A lone tryptophan sits on a strand of our target, a bacterial SnoaL-like domain-containing protein, beside a stretch of mostly hydrophobic sheet edged with charged residues. A 63-residue minibinder is modelled with two helices lying across that surface.

The target sequence: MKTALQLLQAYQDNIQAPTSAAALFAEDGALEIPTVHVHAQGPAAIEQLVADLLVKIPDFRFKDFKVWIDTPDKVFGEYSVEALVVGTGKVYRQTYAGLLIAEGGKIKLLREALDTAAGARAFSMD

The starting binder: DDDFDADDAFAIIVAEFFFDDIKDDPEFLKQLLRKLKAMSRNRKARQLARKVERFLRENGYID

Structure prediction before any mutation:
């Protein structure tokens, strides 16, 4: 049975494979990024969210994972991305902070925070 | 704040923002408190440490 840390690592390792990343979530599991109003519930919605992300940022890969807190059912940490946005030709540089709550070896909640200014810069045509 | 303190401040702000998701887990909060106390030069870390410690004490998780 995967721990919260193992689930977050697996999510990050599988971010390039939307079906695989989404399969880590429980049937009632959710991915939330409140600062940008993202709320995806269930593996199908999460698969679509990751797939849509990869259309815009094909080389989206997490790096520099720093674990703040690690318990069997919860992990809190920081991780980053640096990848090209194909629509604008600009580099998306982002640091995420994420809280993952595990239940039954699946992700029950992955709630992330990000810097909206970094997103605005990378996705702006200006 | 400098760039290093800003990065640490982001994680601290996010931890406080997600407090409702972690407040019923005293072991998680105790680990958070230890991390925050190790960052004694960061004023936001000290502020959150006081909040977490008060919460733990008021709820009987520590003396």
């Amino acid at each position: 049975m995967k721990t919260a840390l193992q689930l977050l690592q697996a999510y990050q390792d599988n971010i390039q494979a939307p079906t695989s990343a989404a399969a880590l979530f429980a049937e009632d599991g959710a991915l939330e990024i409140p600062t940008v109003h993202v709320h995806a519930q269930g593996p199908a919605a999460i698969e679509q969210l990751v797939a849509d992300l990869l259309v815009k940022i094909p080389d989206f890969r997490f790096k520099d994972f720093k674990v703040w807190i690690d318990t069997p059912d919860k992990v809190f940490g920081e991780y980053s991305v640096e990848a090209l946005v194909v629509g604008t030709g600009k580099v998306y540089r982002q640091t995420y902070a994420g809280l993952l709550i595990a239940e039954g070896g699946k992700i029950k909640l992955l709630r992330e925070a990000l810097d909206t200014a970094a997103g605005a810069r990378a996705f702006s045509m200006d | 704040d400098d760039d290093f303190d800003a990065d640490d401040a982001f994680a601290i702000i996010v931890a406080e923002f997600f407090f409702d998701d972690i407040k019923d887990d005293p072991e998680f909060l105790k680990q958070l408190l230890r991390k925050l106390k190790a960052m004694s030069r960061n004023r936001k870390a000290r502020q959150l440490a006081r909040k977490v410690e008060r919460f733990l004490r008021e709820n009987g998780y520590i003396d």

Every structure and binding outcome here is computed, and none is measured. Each mutant is made from the best binder so far, called the template, and compared with it.

## Mutant 1: A15M

Q: In the binder's first helix, A15 rests against target F76. What happens when it becomes methionine?

A: A15M is predicted to improve binding greatly, and this mutant becomes the template. M15 keeps the F76 contact and also reaches the target's tryptophan, W68. Its long, flexible side chain probably fills space that alanine leaves empty.

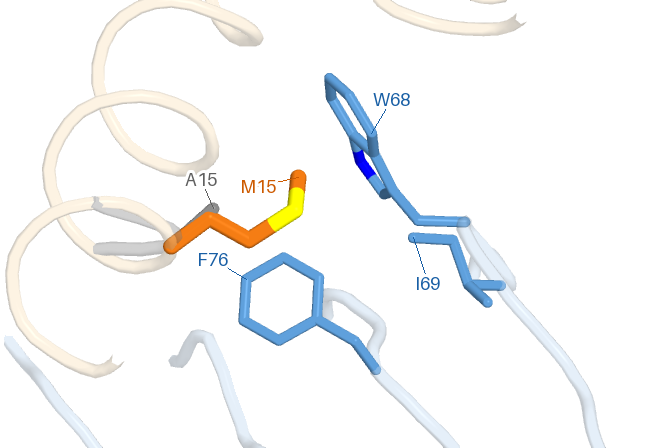
A15M beside target W68, I69 and F76, with the old side chain in gray, the new one in orange and target residues in blue. These views use one predicted model apiece and draw its polar contacts as dashes; the discussion ignores those that don't recur across predictions.

## Mutant 2: F28R

Q: F28, in the binder's second helix, nestles among target I69, T71, K74 and L99. How does arginine fare there?

A: The model finds this mutant far less likely to bind. The binder adopts a different pose, with R28 hydrogen bonding to the backbone of target D70. That bond seems a poor exchange for the ring's hydrophobic packing.

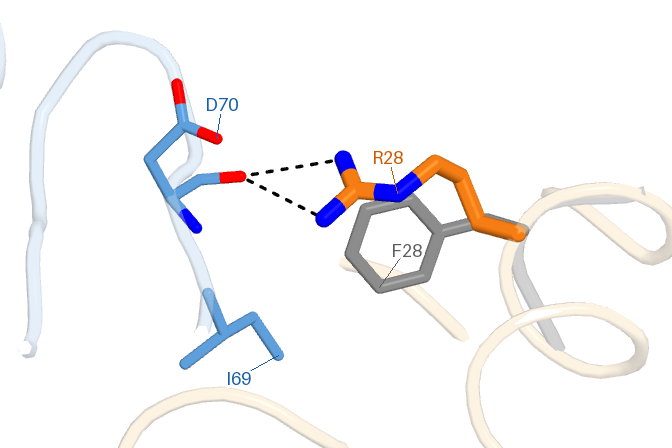
F28R near target I69 and D70, with the template overlaid on the new pose.

## Mutant 3: V14I+M15A

Q: In the first helix, V14 touches target F76, A97 and A113, while M15 meets W68 and F76. What if valine grows to isoleucine and methionine returns to alanine?

A: The pair is expected to reduce affinity sharply. The pose shifts, I14 retains only F76, and A15 has no stable contact. Undoing the earlier gain may be enough to explain this, so isoleucine's own effect is unclear.

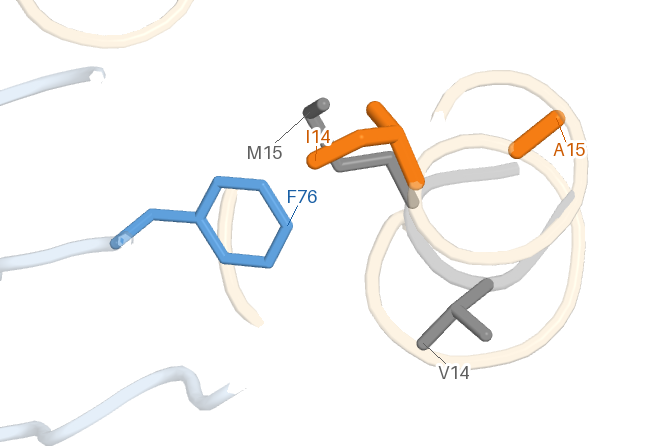
V14I+M15A beside target F76, with the template overlaid on the new pose.

## Mutant 4: D8E+F28K

Q: Binder loop residue D8 forms a salt bridge with target K66, and F28 occupies the patch around I69 and L99. What do glutamate and lysine do in their places?

A: They are predicted to impair binding severely, and the model cannot place the binder reliably. Given the arginine result, a charge replacing F28 is the likelier cause, though neither mutation is tested alone.

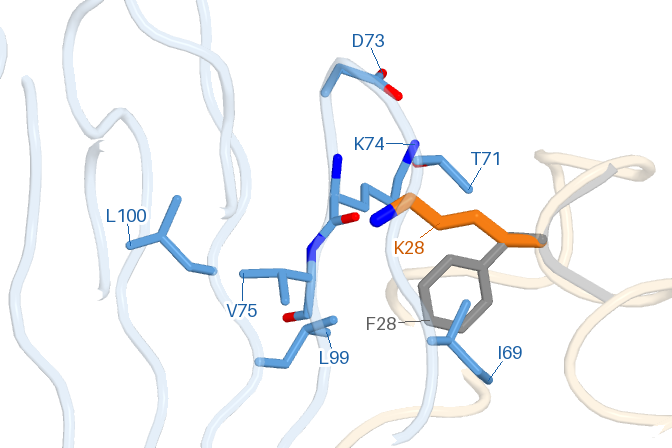
F28K laid onto the template's pose, near target I69, T71, K74 and L99.

## Mutant 5: F18M

Q: F18, in the first helix, lies against target L99, R111 and E112. What comes of trading its ring for methionine?

A: Predicted binding is essentially unchanged, and the template keeps F18. Methionine touches the same residues, which suggests that nonpolar bulk matters more here than aromaticity.

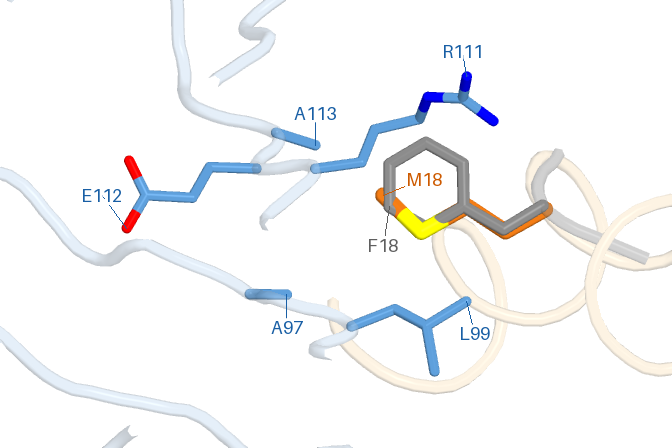
F18M among target A97, L99, R111, E112 and A113.

## Mutant 6: V14K+F28Y

Q: Binder V14 faces target F76, A97 and A113, and binder F28 faces I69, T71, K74 and L99. How does the design respond to lysine at the first and tyrosine at the second?

A: Binding becomes far less likely, by the model, and no dependable pose emerges. Both mutations bring polar groups into largely nonpolar contacts, so either could be responsible.

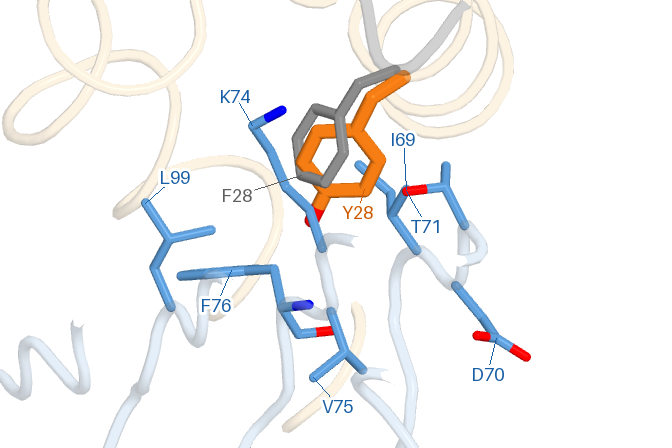
F28Y from this pair, laid onto the template's pose near target I69, K74, F76 and L99.

## Mutant 7: A11L+K35A

Q: A11 in the first helix sits against target W68, F76 and E78, and K35 in the second also leans on W68. What if A11 grows to leucine while K35 shrinks to alanine?

A: A large drop in affinity is expected. Neither new residue holds a steady contact, and binder F10 loses target T95, A113 and L114. Leucine may be too bulky for alanine's niche, although the lost lysine packing could also contribute.

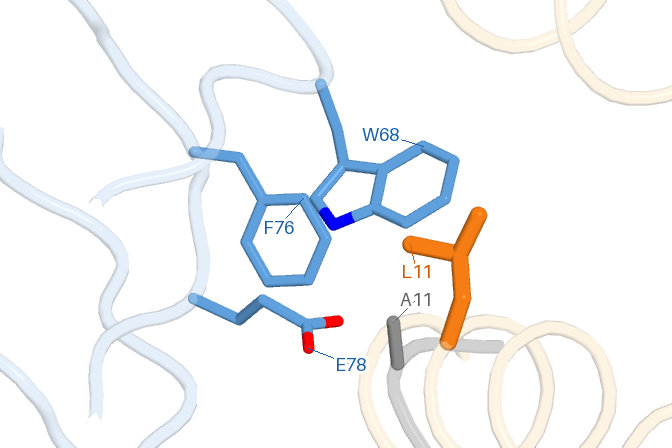
A11L beside target W68, F76 and E78.

## Mutant 8: F10L+M15G

Q: F10, early in the first helix, contacts target T95, Y96, A97, A113 and L114, while M15 spans W68 and F76. What follows from making them leucine and glycine?

A: Together they are predicted to impair binding heavily. L10 moves over to W68 and F76, and G15 makes no lasting contact. Both give up hydrophobic surface, and glycine may also loosen the helix.

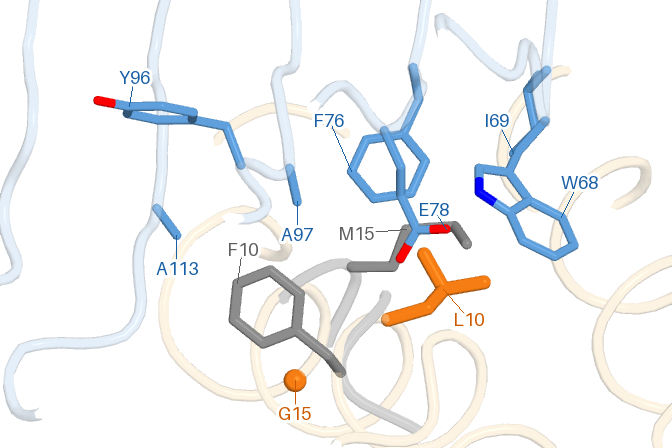
F10L+M15G with target residues including W68, F76, Y96 and A113.

## Mutant 9: V14L+M15A

Q: Binder V14 meets target F76, A97 and A113, next to M15 on W68 and F76. How do leucine and alanine compare?

A: By the model, this mutant is much less likely to bind. L14 keeps only F76, A15 disengages, and binder F10 trades target Y96, A113 and L114 for W68 and E78. A larger residue at 14 may displace the helix, but losing methionine again clouds the reading.

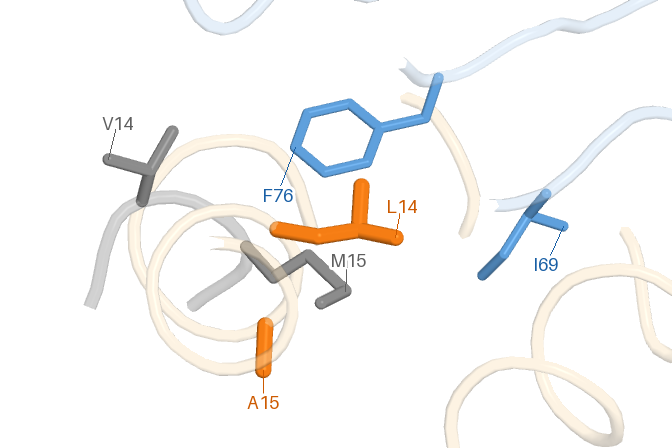
V14L+M15A near target I69 and F76, with the template overlaid on the new pose.

## Mutant 10: D8W+M39F

Q: In the binder's loops, D8 pairs with target K66 and M39 touches W68. What happens with tryptophan and phenylalanine in these spots?

A: The combination is expected to reduce affinity. W8 gives up the salt bridge to lie against W68, while F39 finds no consistent partner. Binder F10, A11 and V14 each lose some packing, so the added rings may unsettle the helix, despite a new backbone hydrogen bond from binder F17 to target R111.

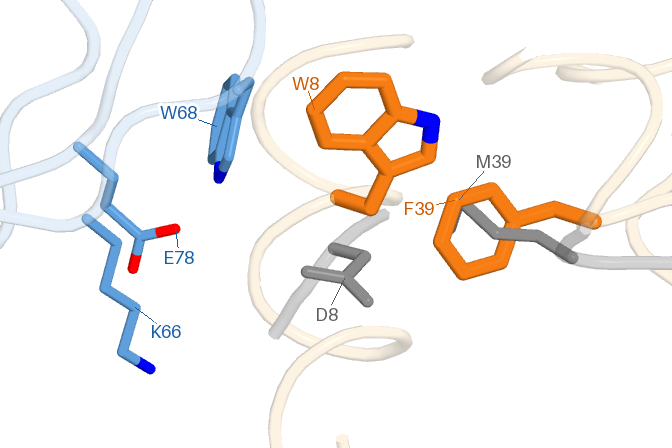
D8W+M39F with target K66, W68 and E78.

## Mutant 11: F10W

Q: Binder F10 covers target T95, Y96, A97, A113 and L114. What does the larger ring system of tryptophan do here?

A: F10W is predicted to impair binding greatly. W10 keeps all those partners except T95, but farther along the helix, F17 loses target P34 and F18 loses E112. The extra bulk plausibly nudges the helix out of its close fit.

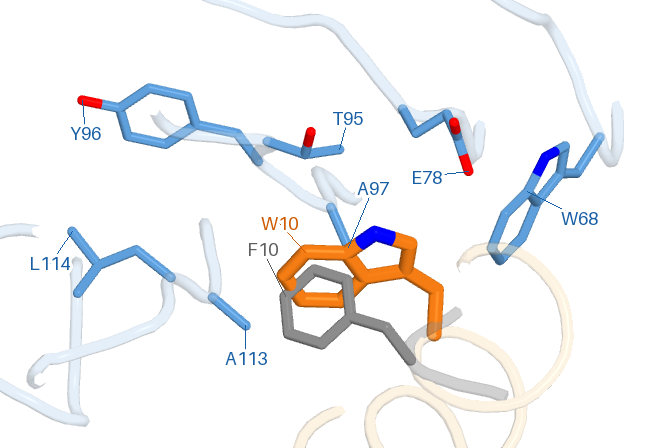
F10W among target T95, Y96, A97, A113 and L114.

## Mutant 12: F18Y

Q: Binder F18 contacts target L99, R111 and E112. What is the effect of adding a hydroxyl to make tyrosine?

A: The mutant is less likely to bind, by the model. Y18 hydrogen bonds to the backbone of target E112 and A113, but its packing against E112 goes, as does binder F17's against P34. The new bonds may not repay the cost of taking the hydroxyl out of water.

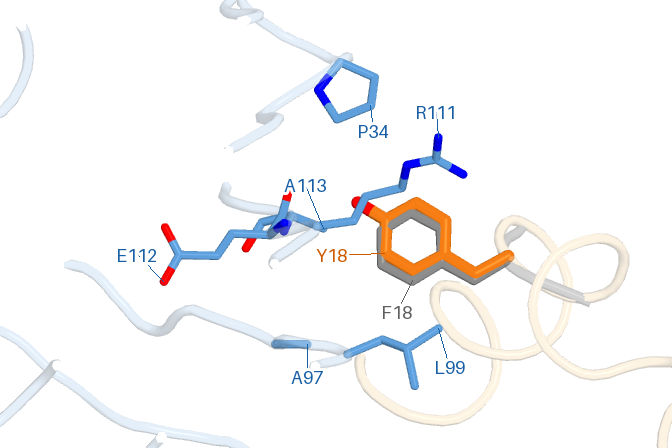
F18Y with target P34, L99, R111, E112 and A113.

## Mutant 13: F28Y

Q: Binder F28 sits among target I69, T71, K74 and L99. How does tyrosine behave there with no accompanying mutation?

A: Affinity is expected to fall steeply, and the binder's placement becomes uncertain. With no trustworthy contacts to inspect, we can only infer that the patch lacks room or a partner for the hydroxyl. This mutation alone could account for the V14K+F28Y result.

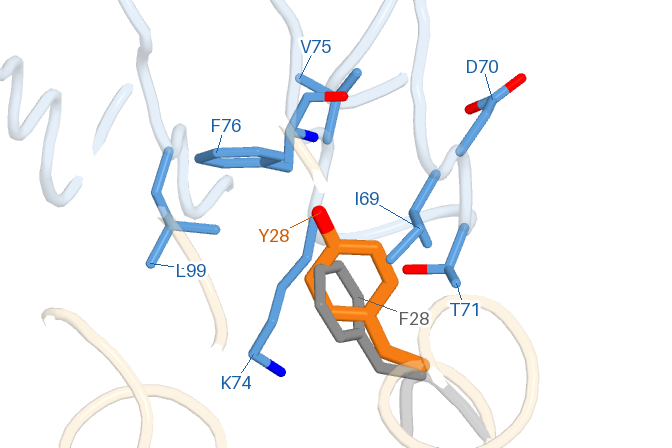
F28Y laid onto the template's pose, near target I69, T71, K74 and L99.

## Mutant 14: F10Y

Q: Back in the first helix, F10 lies across target T95, Y96, A97, A113 and L114. What does tyrosine bring to this site?

A: F10Y is predicted to impair binding, though less than F10W. Y10 preserves the packing and hydrogen bonds to the backbone of L114, while its own backbone bonds to target E78. These contacts do not explain the loss; burying the hydroxyl is one possible cost.

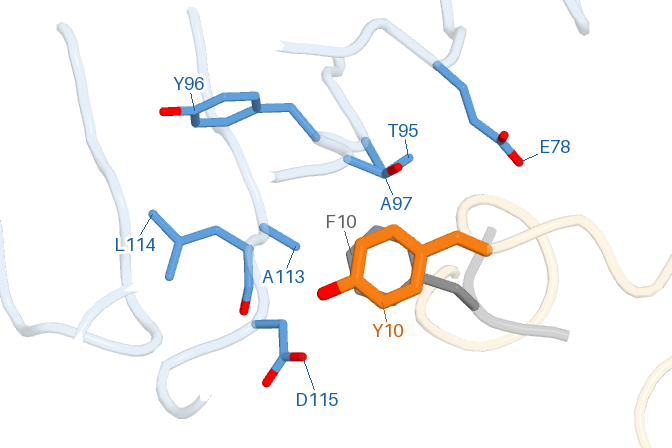
F10Y with target residues including E78, Y96, L114 and D115.

## Mutant 15: D8G+D21P

Q: Binder D8 forms a salt bridge with target K66. D21, late in the first helix, forms another with R111 and touches L99. What if they become glycine and proline?

A: The pair is expected to enhance affinity, and both mutations join A15M in the new template. G8 only grazes the target, while P21 settles against L99, L109 and R111. Binder F10 gains target D115, F17 gains T35, and the backbone of A11 bonds to E78, though V14 loses F76 and A97. Proline's nonpolar ring may suit the leucines, and glycine may let the loop relax, but their contributions cannot be separated.

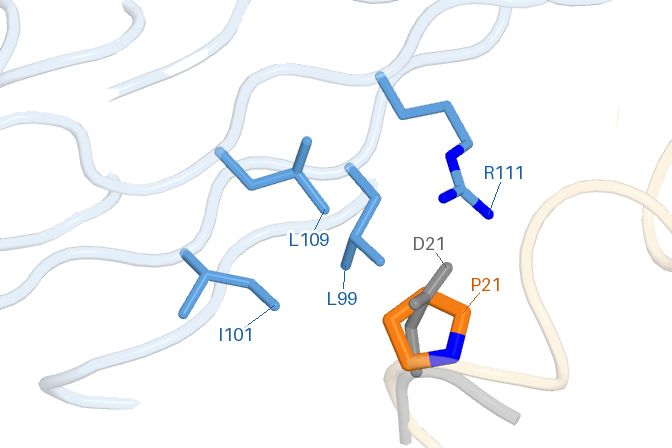
D21P beside target L99, I101, L109 and R111.

## Mutant 16: F18Y

Q: In the new template, F18 is surrounded by target F76, A97, G98, L99, R111, E112 and A113. How does tyrosine fare in this setting?

A: Here it is predicted to impair binding severely. Y18 hydrogen bonds to the backbone of A97, R111 and A113, yet binder P21 loses target R111, and binder L32 and L36 lose W68. A more enclosed site probably leaves even less room for the hydroxyl.

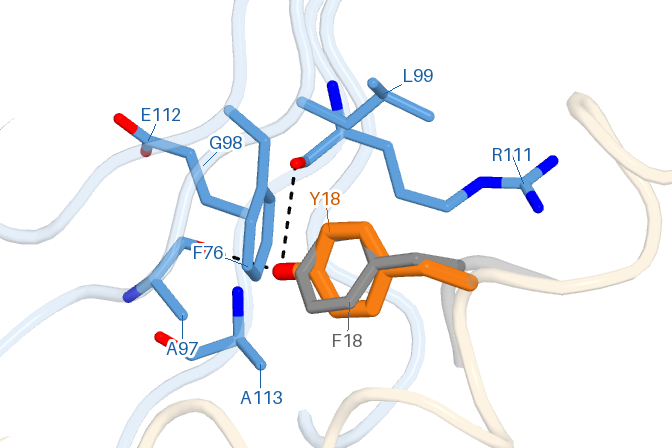
F18Y among target F76, A97, G98, L99, R111, E112 and A113.

## Mutant 17: D7A

Q: With D8 gone, its loop neighbor D7 holds the salt bridge to target K66. What happens when D7 becomes alanine?

A: The model rates binding as far less likely. A7 merely brushes target W68, and binder F10, I12 and F18 lose D115, W68 and G98, respectively. The salt bridge may help anchor this end of the helix.

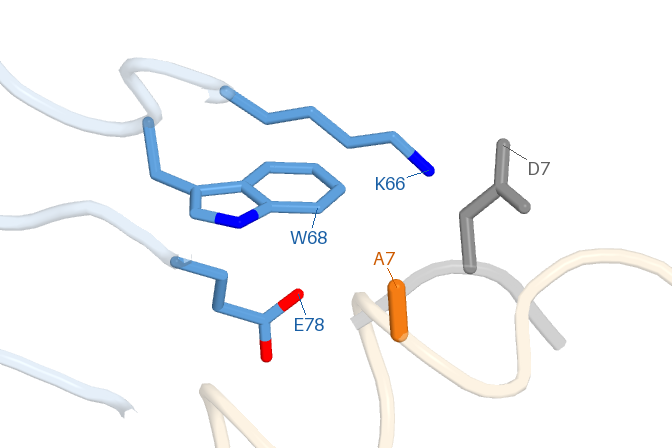
D7A near target K66, W68 and E78, with the template overlaid on the new pose.

## What this target wants

The best design is mutant 15, carrying D8G+A15M+D21P. It is predicted to bind far better than the starting binder, with a confidently modelled interface.

Its sequence: DDDFDADGAFAIIVMEFFFDPIKDDPEFLKQLLRKLKAMSRNRKARQLARKVERFLRENGYID

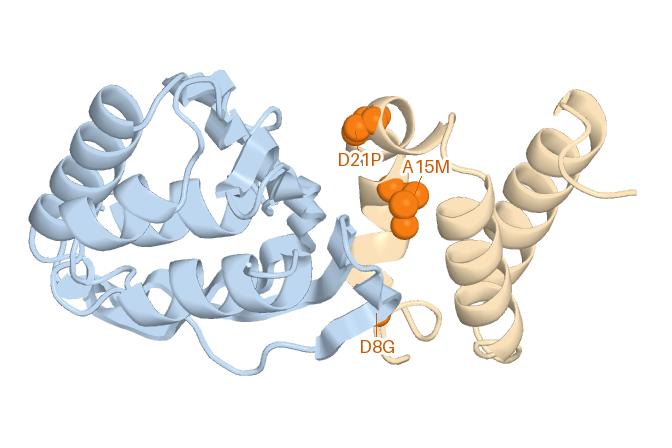
The final complex, with the target in pale blue, the binder in pale orange and the side chains changed from the start as orange spheres.

The predictions favor a closely fitted, nonpolar binder face built around F10, F18 and F28. Phenylalanine is the best residue tried at 10, against target Y96 and L114, and at 28, against I69 and L99. At 18, methionine does about as well in the earlier template. Tyrosine is disfavored at all three, even where it adds hydrogen bonds, as are tryptophan at 10 and a positive charge at 28.

Near target W68 and F76, the model prefers methionine to alanine at binder position 15. Keeping A11 and V14 small looks prudent, although larger residues there appear only alongside other mutations. At the edges, the predictions favor glycine at 8 together with proline at 21, and an aspartate at 7 to keep the salt bridge with target K66.